Designing a nanobody against a bacterial immunity protein 35 domain

A phenylalanine on a short helix marks the binding site on the target, a bacterial Immunity protein 35 domain-containing protein. The CDR1 and CDR3 loops of the starting nanobody both rest against this residue, and the site spreads from it across neighbouring helices, a strand and several loops.

Target sequence: MSKAITLIEAKIKAYAYLKENPVLINRMELIIIDEYTIEFEYGWAFFYQTKKFIETGDIFDAIVVGALIVNKFTGNLFETGTARTAEEYIEEYVEECRSKF

Starting nanobody: QVQLVESGGGLVQAGGSLRLSCAASGIIRDILYTAWYRQDPGKQRALVARILFNGRIKYDDSVKGRFTISRDNAKNTVHLQMNSLKPEDTAVYYCNALKSYGLSEYWGQGTQVTVSS

All structures here are predicted, and each outcome reflects a computed assessment of the interface rather than a measurement. Numbering is sequential along each chain and follows no antibody scheme. The helical phenylalanine is target F53, and the binder happens to have an F53 of its own in CDR2. Each candidate is made from, and compared with, the running best, which is initially the starting nanobody.

The first candidate, F53→I, is a poorer predicted binder. The binder's phenylalanine lies against target I33 and I54, whereas the isoleucine variant cannot be placed reliably on the target. A hydrophobic side chain alone may not be enough here.

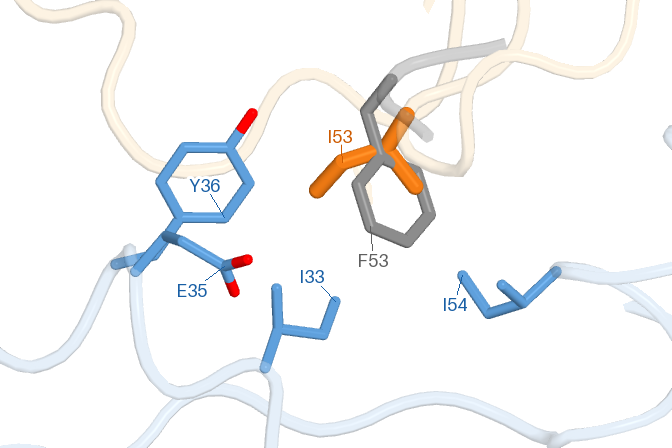
F53→I, with the old side chain in gray, the new one in orange and target I33, E35, Y36 and I54 in blue. These views use one predicted model apiece and draw its polar contacts as dashes; a bond that most other predictions lack is treated as absent in the text.

Together, D30→I in CDR1 and N54→F in CDR2 score below the running best. Binder D30 rests on target Y36, and binder N54 grazes target I54. With both polar residues made hydrophobic, the complex is too uncertain to show which edit matters.

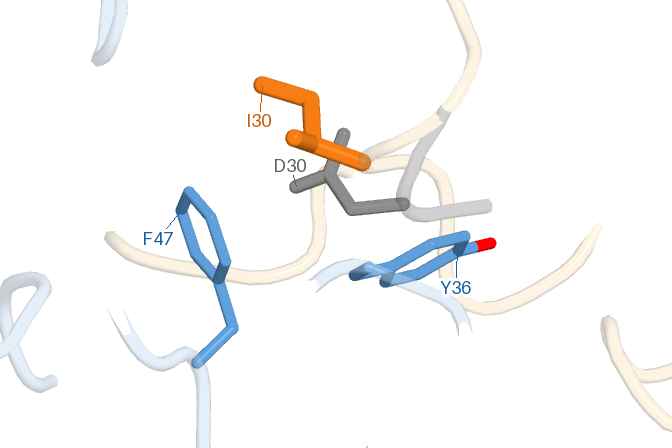
D30→I beside target Y36 and F47.

Y101→I, in CDR3, brings a large predicted gain and becomes the running best. The tyrosine contacts target F47, G66, A67, T82, T85 and A86, and hydrogen-bonds to the backbone of target G81 and R84. Isoleucine gives up those bonds and the T85 contact but keeps the rest. This largely nonpolar pocket seems to suit a compact, branched side chain better than a long ring with a polar tip.

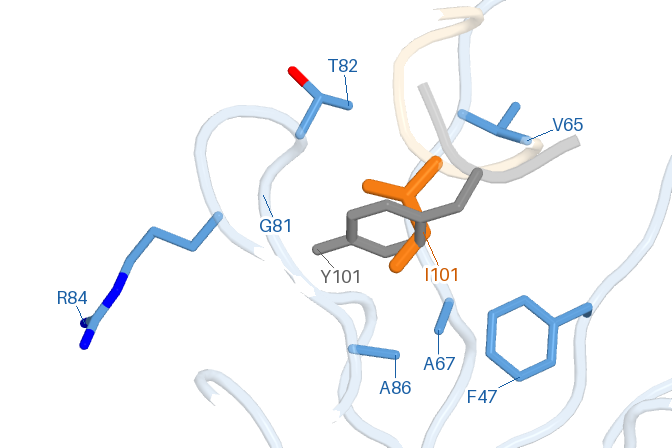
Y101→I among target F47, A67, G81, T82, R84 and A86.

With G102→F, predicted affinity decreases sharply. The CDR3 glycine forms a backbone-to-backbone hydrogen bond with target V65, and the variant has no dependable binding mode. Where two main chains approach so closely, there is probably little room for a ring.

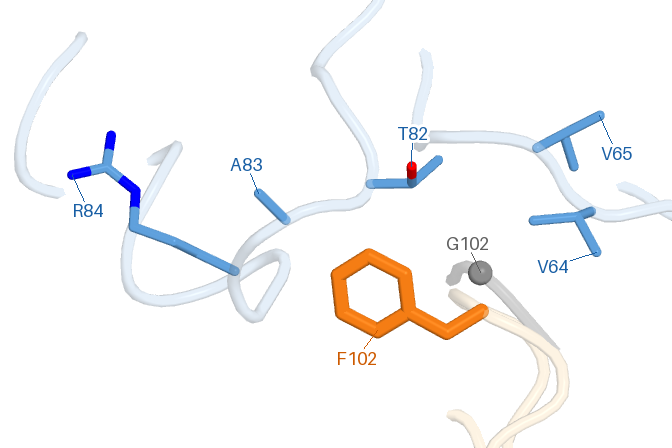
G102→F near target V64, V65 and T82.

F53→M comes out far behind in the prediction. In the running best, the binder's ring touches target I33, E35, Y36 and I54, and methionine retains all but E35. That modest difference hardly explains so large a loss, although a flexible chain may cover this patch less snugly than a flat ring.

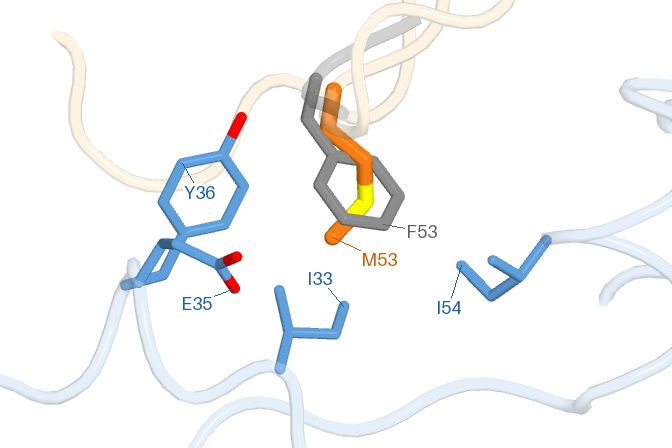
F53→M against target I33, E35, Y36 and I54.

The CDR1 edit L32→M gives a predicted loss. Leucine contacts target F53, and methionine reaches target I33 and Y36 as well, while binder I101 loses contact with target A67. The added reach may come at the expense of how CDR3 sits in its pocket.

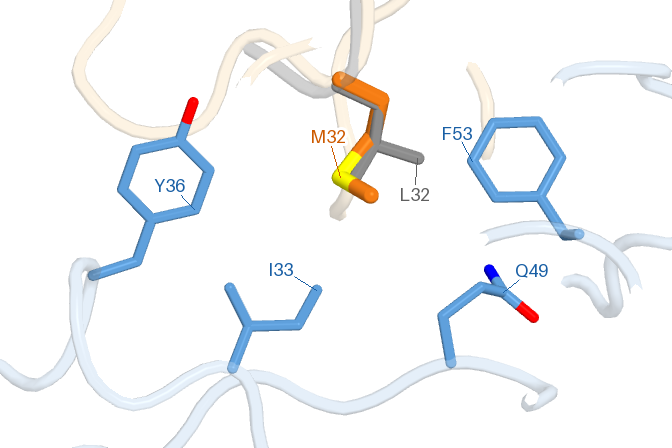
L32→M with target I33, Y36, Q49 and F53.

S104→K scores above the running best and is carried forward. The CDR3 serine has no consistent partner, whereas lysine hydrogen-bonds to the backbone of target T82 and A83. Its length plausibly brings an amino group to carbonyls that serine cannot reach, securing the edge of the pocket that holds binder I101.

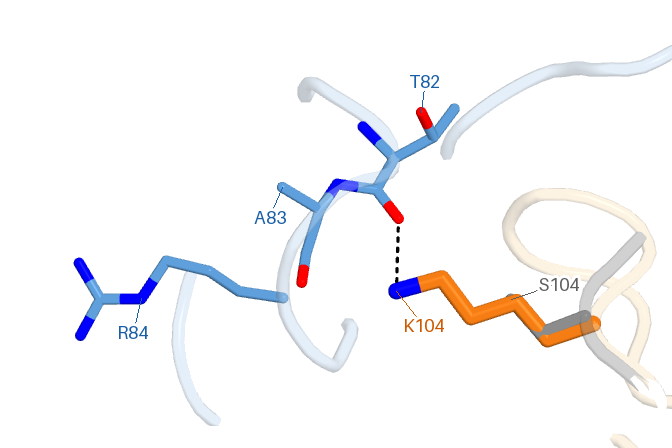
S104→K alongside target T82, A83 and R84.

Combining N54→G with L98→Q makes a much poorer predicted binder. Binder N54 only brushes target I54, but L98 in CDR3 lies on target F53 and I59. The variant's placement is unreliable. A polar amide on that hydrophobic surface is a likely cost, though the glycine may also contribute.

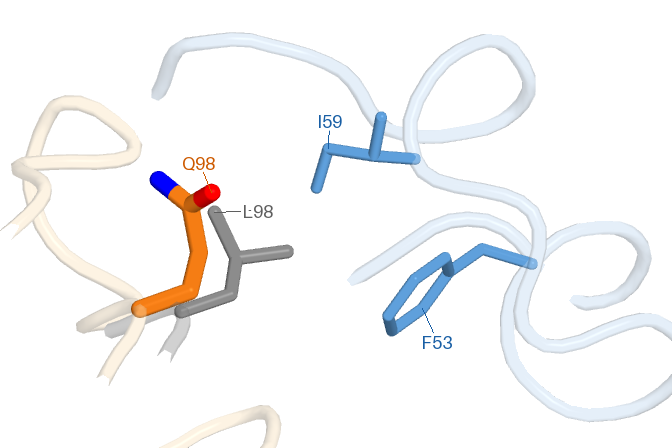
L98→Q facing target F53 and I59.

For R29→L with F53→R, the predicted loss is large. Binder R29 in CDR1 lies along target Y36 and I38, and binder F53 also touches Y36, so both edits alter the surroundings of that tyrosine. No convincing complex emerges. A charge may be unwelcome in the ring's mostly nonpolar site, but this pair cannot establish that.

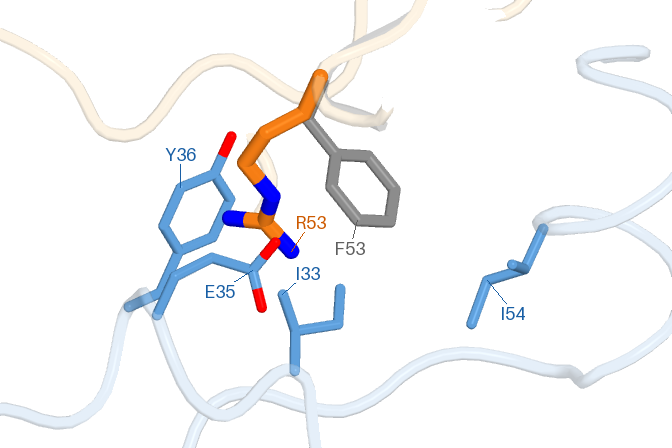
F53→R, laid onto the earlier design's pose, with target I33, E35, Y36 and I54.

The candidate carrying R56→Y and L103→M scores far below the running best. Binder R56 in CDR2 touches target E55 and hydrogen-bonds to its backbone, while L103 in CDR3 covers the hydrophobic target stretch A62, I63 and V64. The new contacts cannot be modelled with confidence, leaving the cause unresolved.

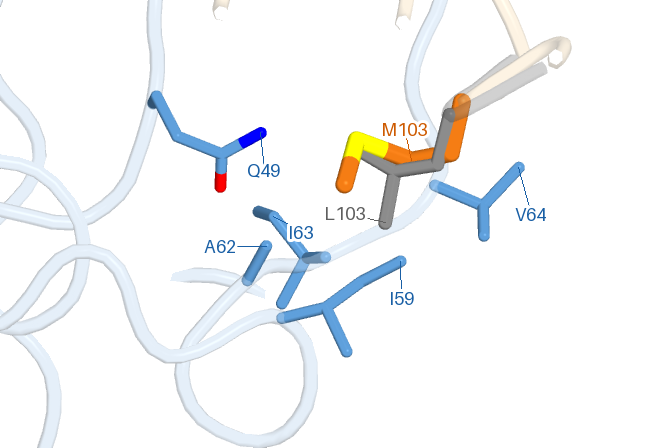
L103→M near target I59, A62, I63 and V64.

L32→Y with S100→A leaves predicted affinity about the same, and the pair is not kept. Tyrosine preserves leucine's contact with target F53, adds target I33 and Y36, and hydrogen-bonds to target Q49. In CDR3, alanine settles against target F47, which serine only skims. Binder N54 gains a bond to the backbone of target I54, but binder R29 leaves target Y36. A richer set of contacts need not make a better predicted interface.

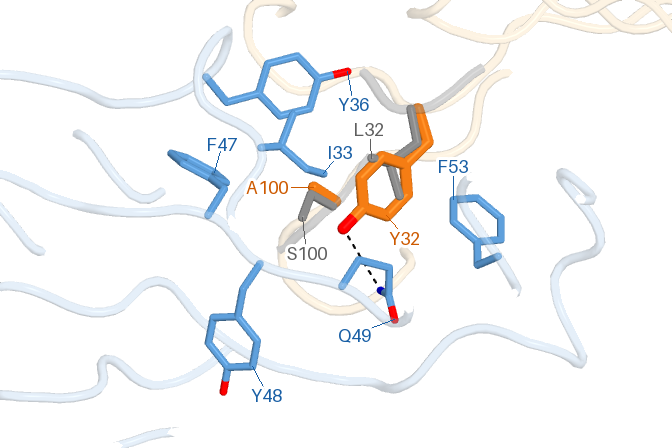
L32→Y and S100→A with target I33, Y36, F47, Y48, Q49 and F53.

F53→M and G102→Y together come out far behind in the prediction. They replace the ring beside target Y36 and the glycine paired with target V65, and no trustworthy arrangement results. Methionine is already costly alone, so the tyrosine's share is unknown.

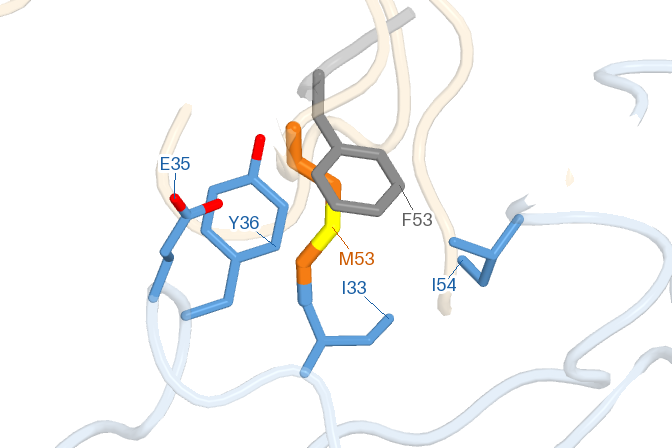
F53→M amid target I33, E35, Y36 and I54.

Predicted affinity decreases steeply when R29→L accompanies I101→M.

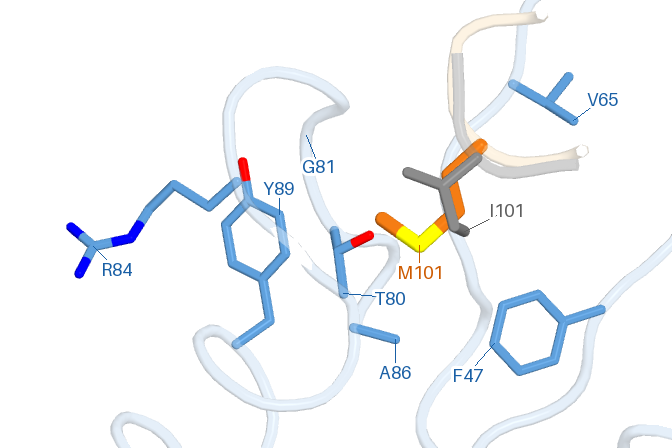
I101→M among target F47, V65, A86 and Y89.

L98→F is a poorer predicted binder. Leucine spans target F53 and I59, but phenylalanine keeps only I59. Binder L52 now touches target F53, and binder R29 loses target Y36, suggesting that the larger ring shifts the fit of the other loops.

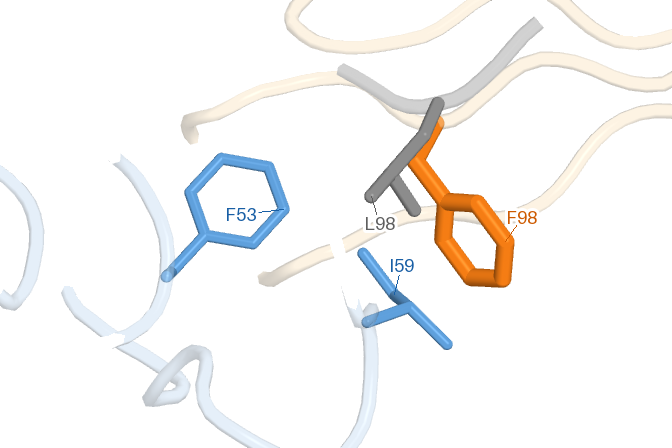
L98→F next to target F53 and I59.

R56→A scores about level with the running best, which stays in place. Alanine gives up arginine's packing and backbone hydrogen bond at target E55 and finds no stable replacement. Those interactions apparently contribute little overall.

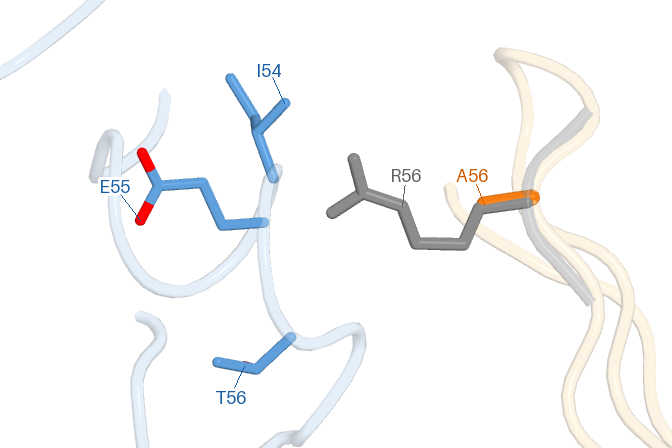
R56→A beside target I54, E55 and T56.

F53→T produces a large predicted loss. Threonine touches and hydrogen-bonds to target Y36 but abandons target I33, E35 and I54. Elsewhere, binder Q1 and I27 leave target T85, I27 meets target E87, and binder R29 leaves target Y36. A polar bond seems a poor exchange for the ring's broad coverage.

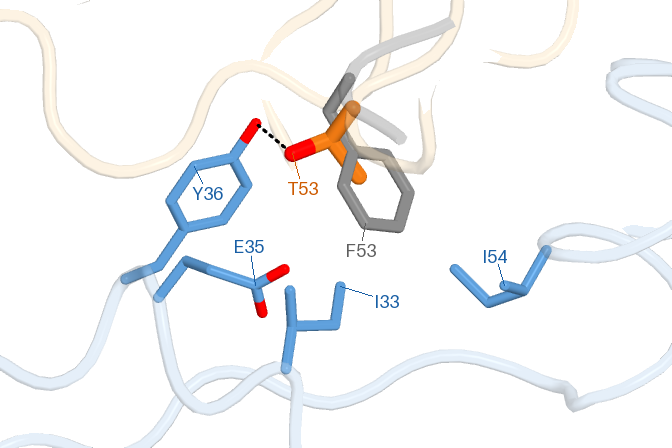
F53→T with target I33, E35, Y36 and I54.

The pair F53→L and I101→V scores far below the running best. Leucine holds target I33 and Y36 but loses E35 and I54, while valine holds target F47, G66 and A67 but loses T82 and A86. Binder R29 and N54 gain bonds to the target backbone, yet contacts with target T85 disappear, R29 leaves target Y36, and binder D30 approaches the like-charged target E87. Both smaller side chains may underfill their sites, though their effects cannot be separated.

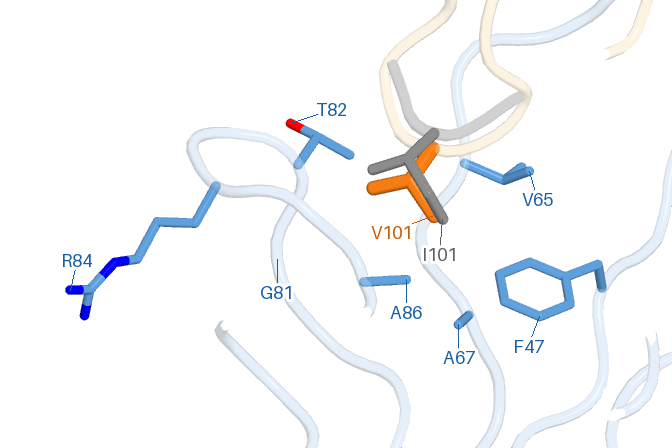
I101→V among target F47, A67, T82 and A86.

G102→S makes a much poorer predicted binder. Serine touches target T82, but the backbone bond to target V65 is gone, as are the bonds from binder K104 to target T82 and A83. Since both small and large replacements fare badly, this loop probably depends on glycine's minimal size or unusual backbone freedom.

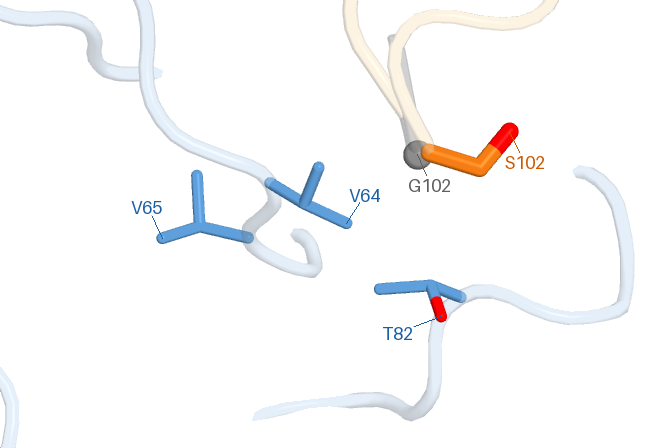
G102→S near target V64, V65 and T82.

R56→L with S100→A comes out ahead in the prediction, and both edits enter the running best. Leucine trades arginine's interactions with target E55 for packing against target T56, perhaps on its methyl group. Alanine, like serine, makes only glancing contact with target F47 and V65. The new packing is a plausible source of the gain, but neither edit is tested alone.

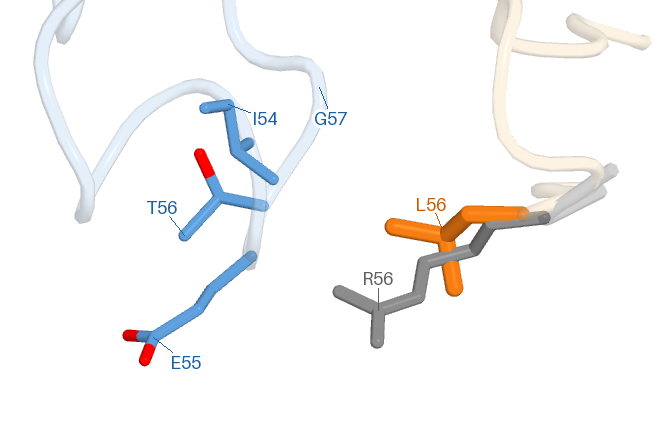
R56→L alongside target I54, E55, T56 and G57.

The best design overall carries R56→L, S100→A, Y101→I and S104→K. It is a far better predicted binder than the starting nanobody, and its interface is modelled with confidence.

Final nanobody: QVQLVESGGGLVQAGGSLRLSCAASGIIRDILYTAWYRQDPGKQRALVARILFNGLIKYDDSVKGRFTISRDNAKNTVHLQMNSLKPEDTAVYYCNALKAIGLKEYWGQGTQVTVSS

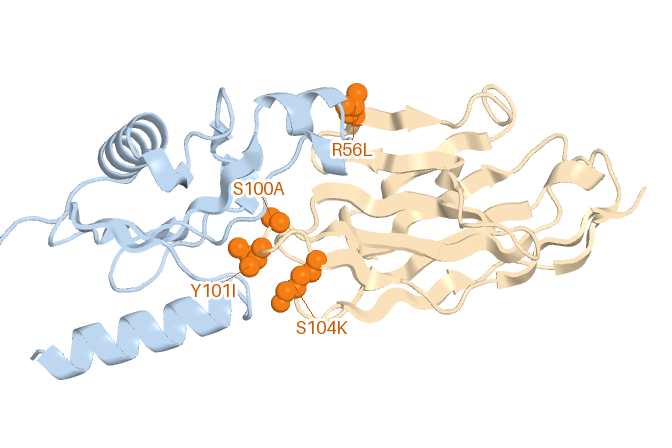
The whole final complex, with the target in pale blue, the binder in pale orange and the side chains that differ from the start as orange spheres.

Against this target, the predictions favor a closely fitted CDR3: isoleucine at binder position 101 in the pocket by target F47, glycine at 102 to pair with the backbone of target V65, and lysine at 104 to reach the backbone of target T82 and A83. In CDR2 they favor phenylalanine at 53, spread across target I33, Y36 and I54. Binder leucines 32 and 98 suit the surface around target F53, while binder R29 and L103 keep their contacts but are never edited alone. Binder position 56 is more tolerant, with leucine favored in combination with alanine at 100. The predictions argue against replacing the binder's ring at 53, adding a side chain at 102, enlarging 98, or pursuing extra hydrogen bonds at the expense of close hydrophobic fit.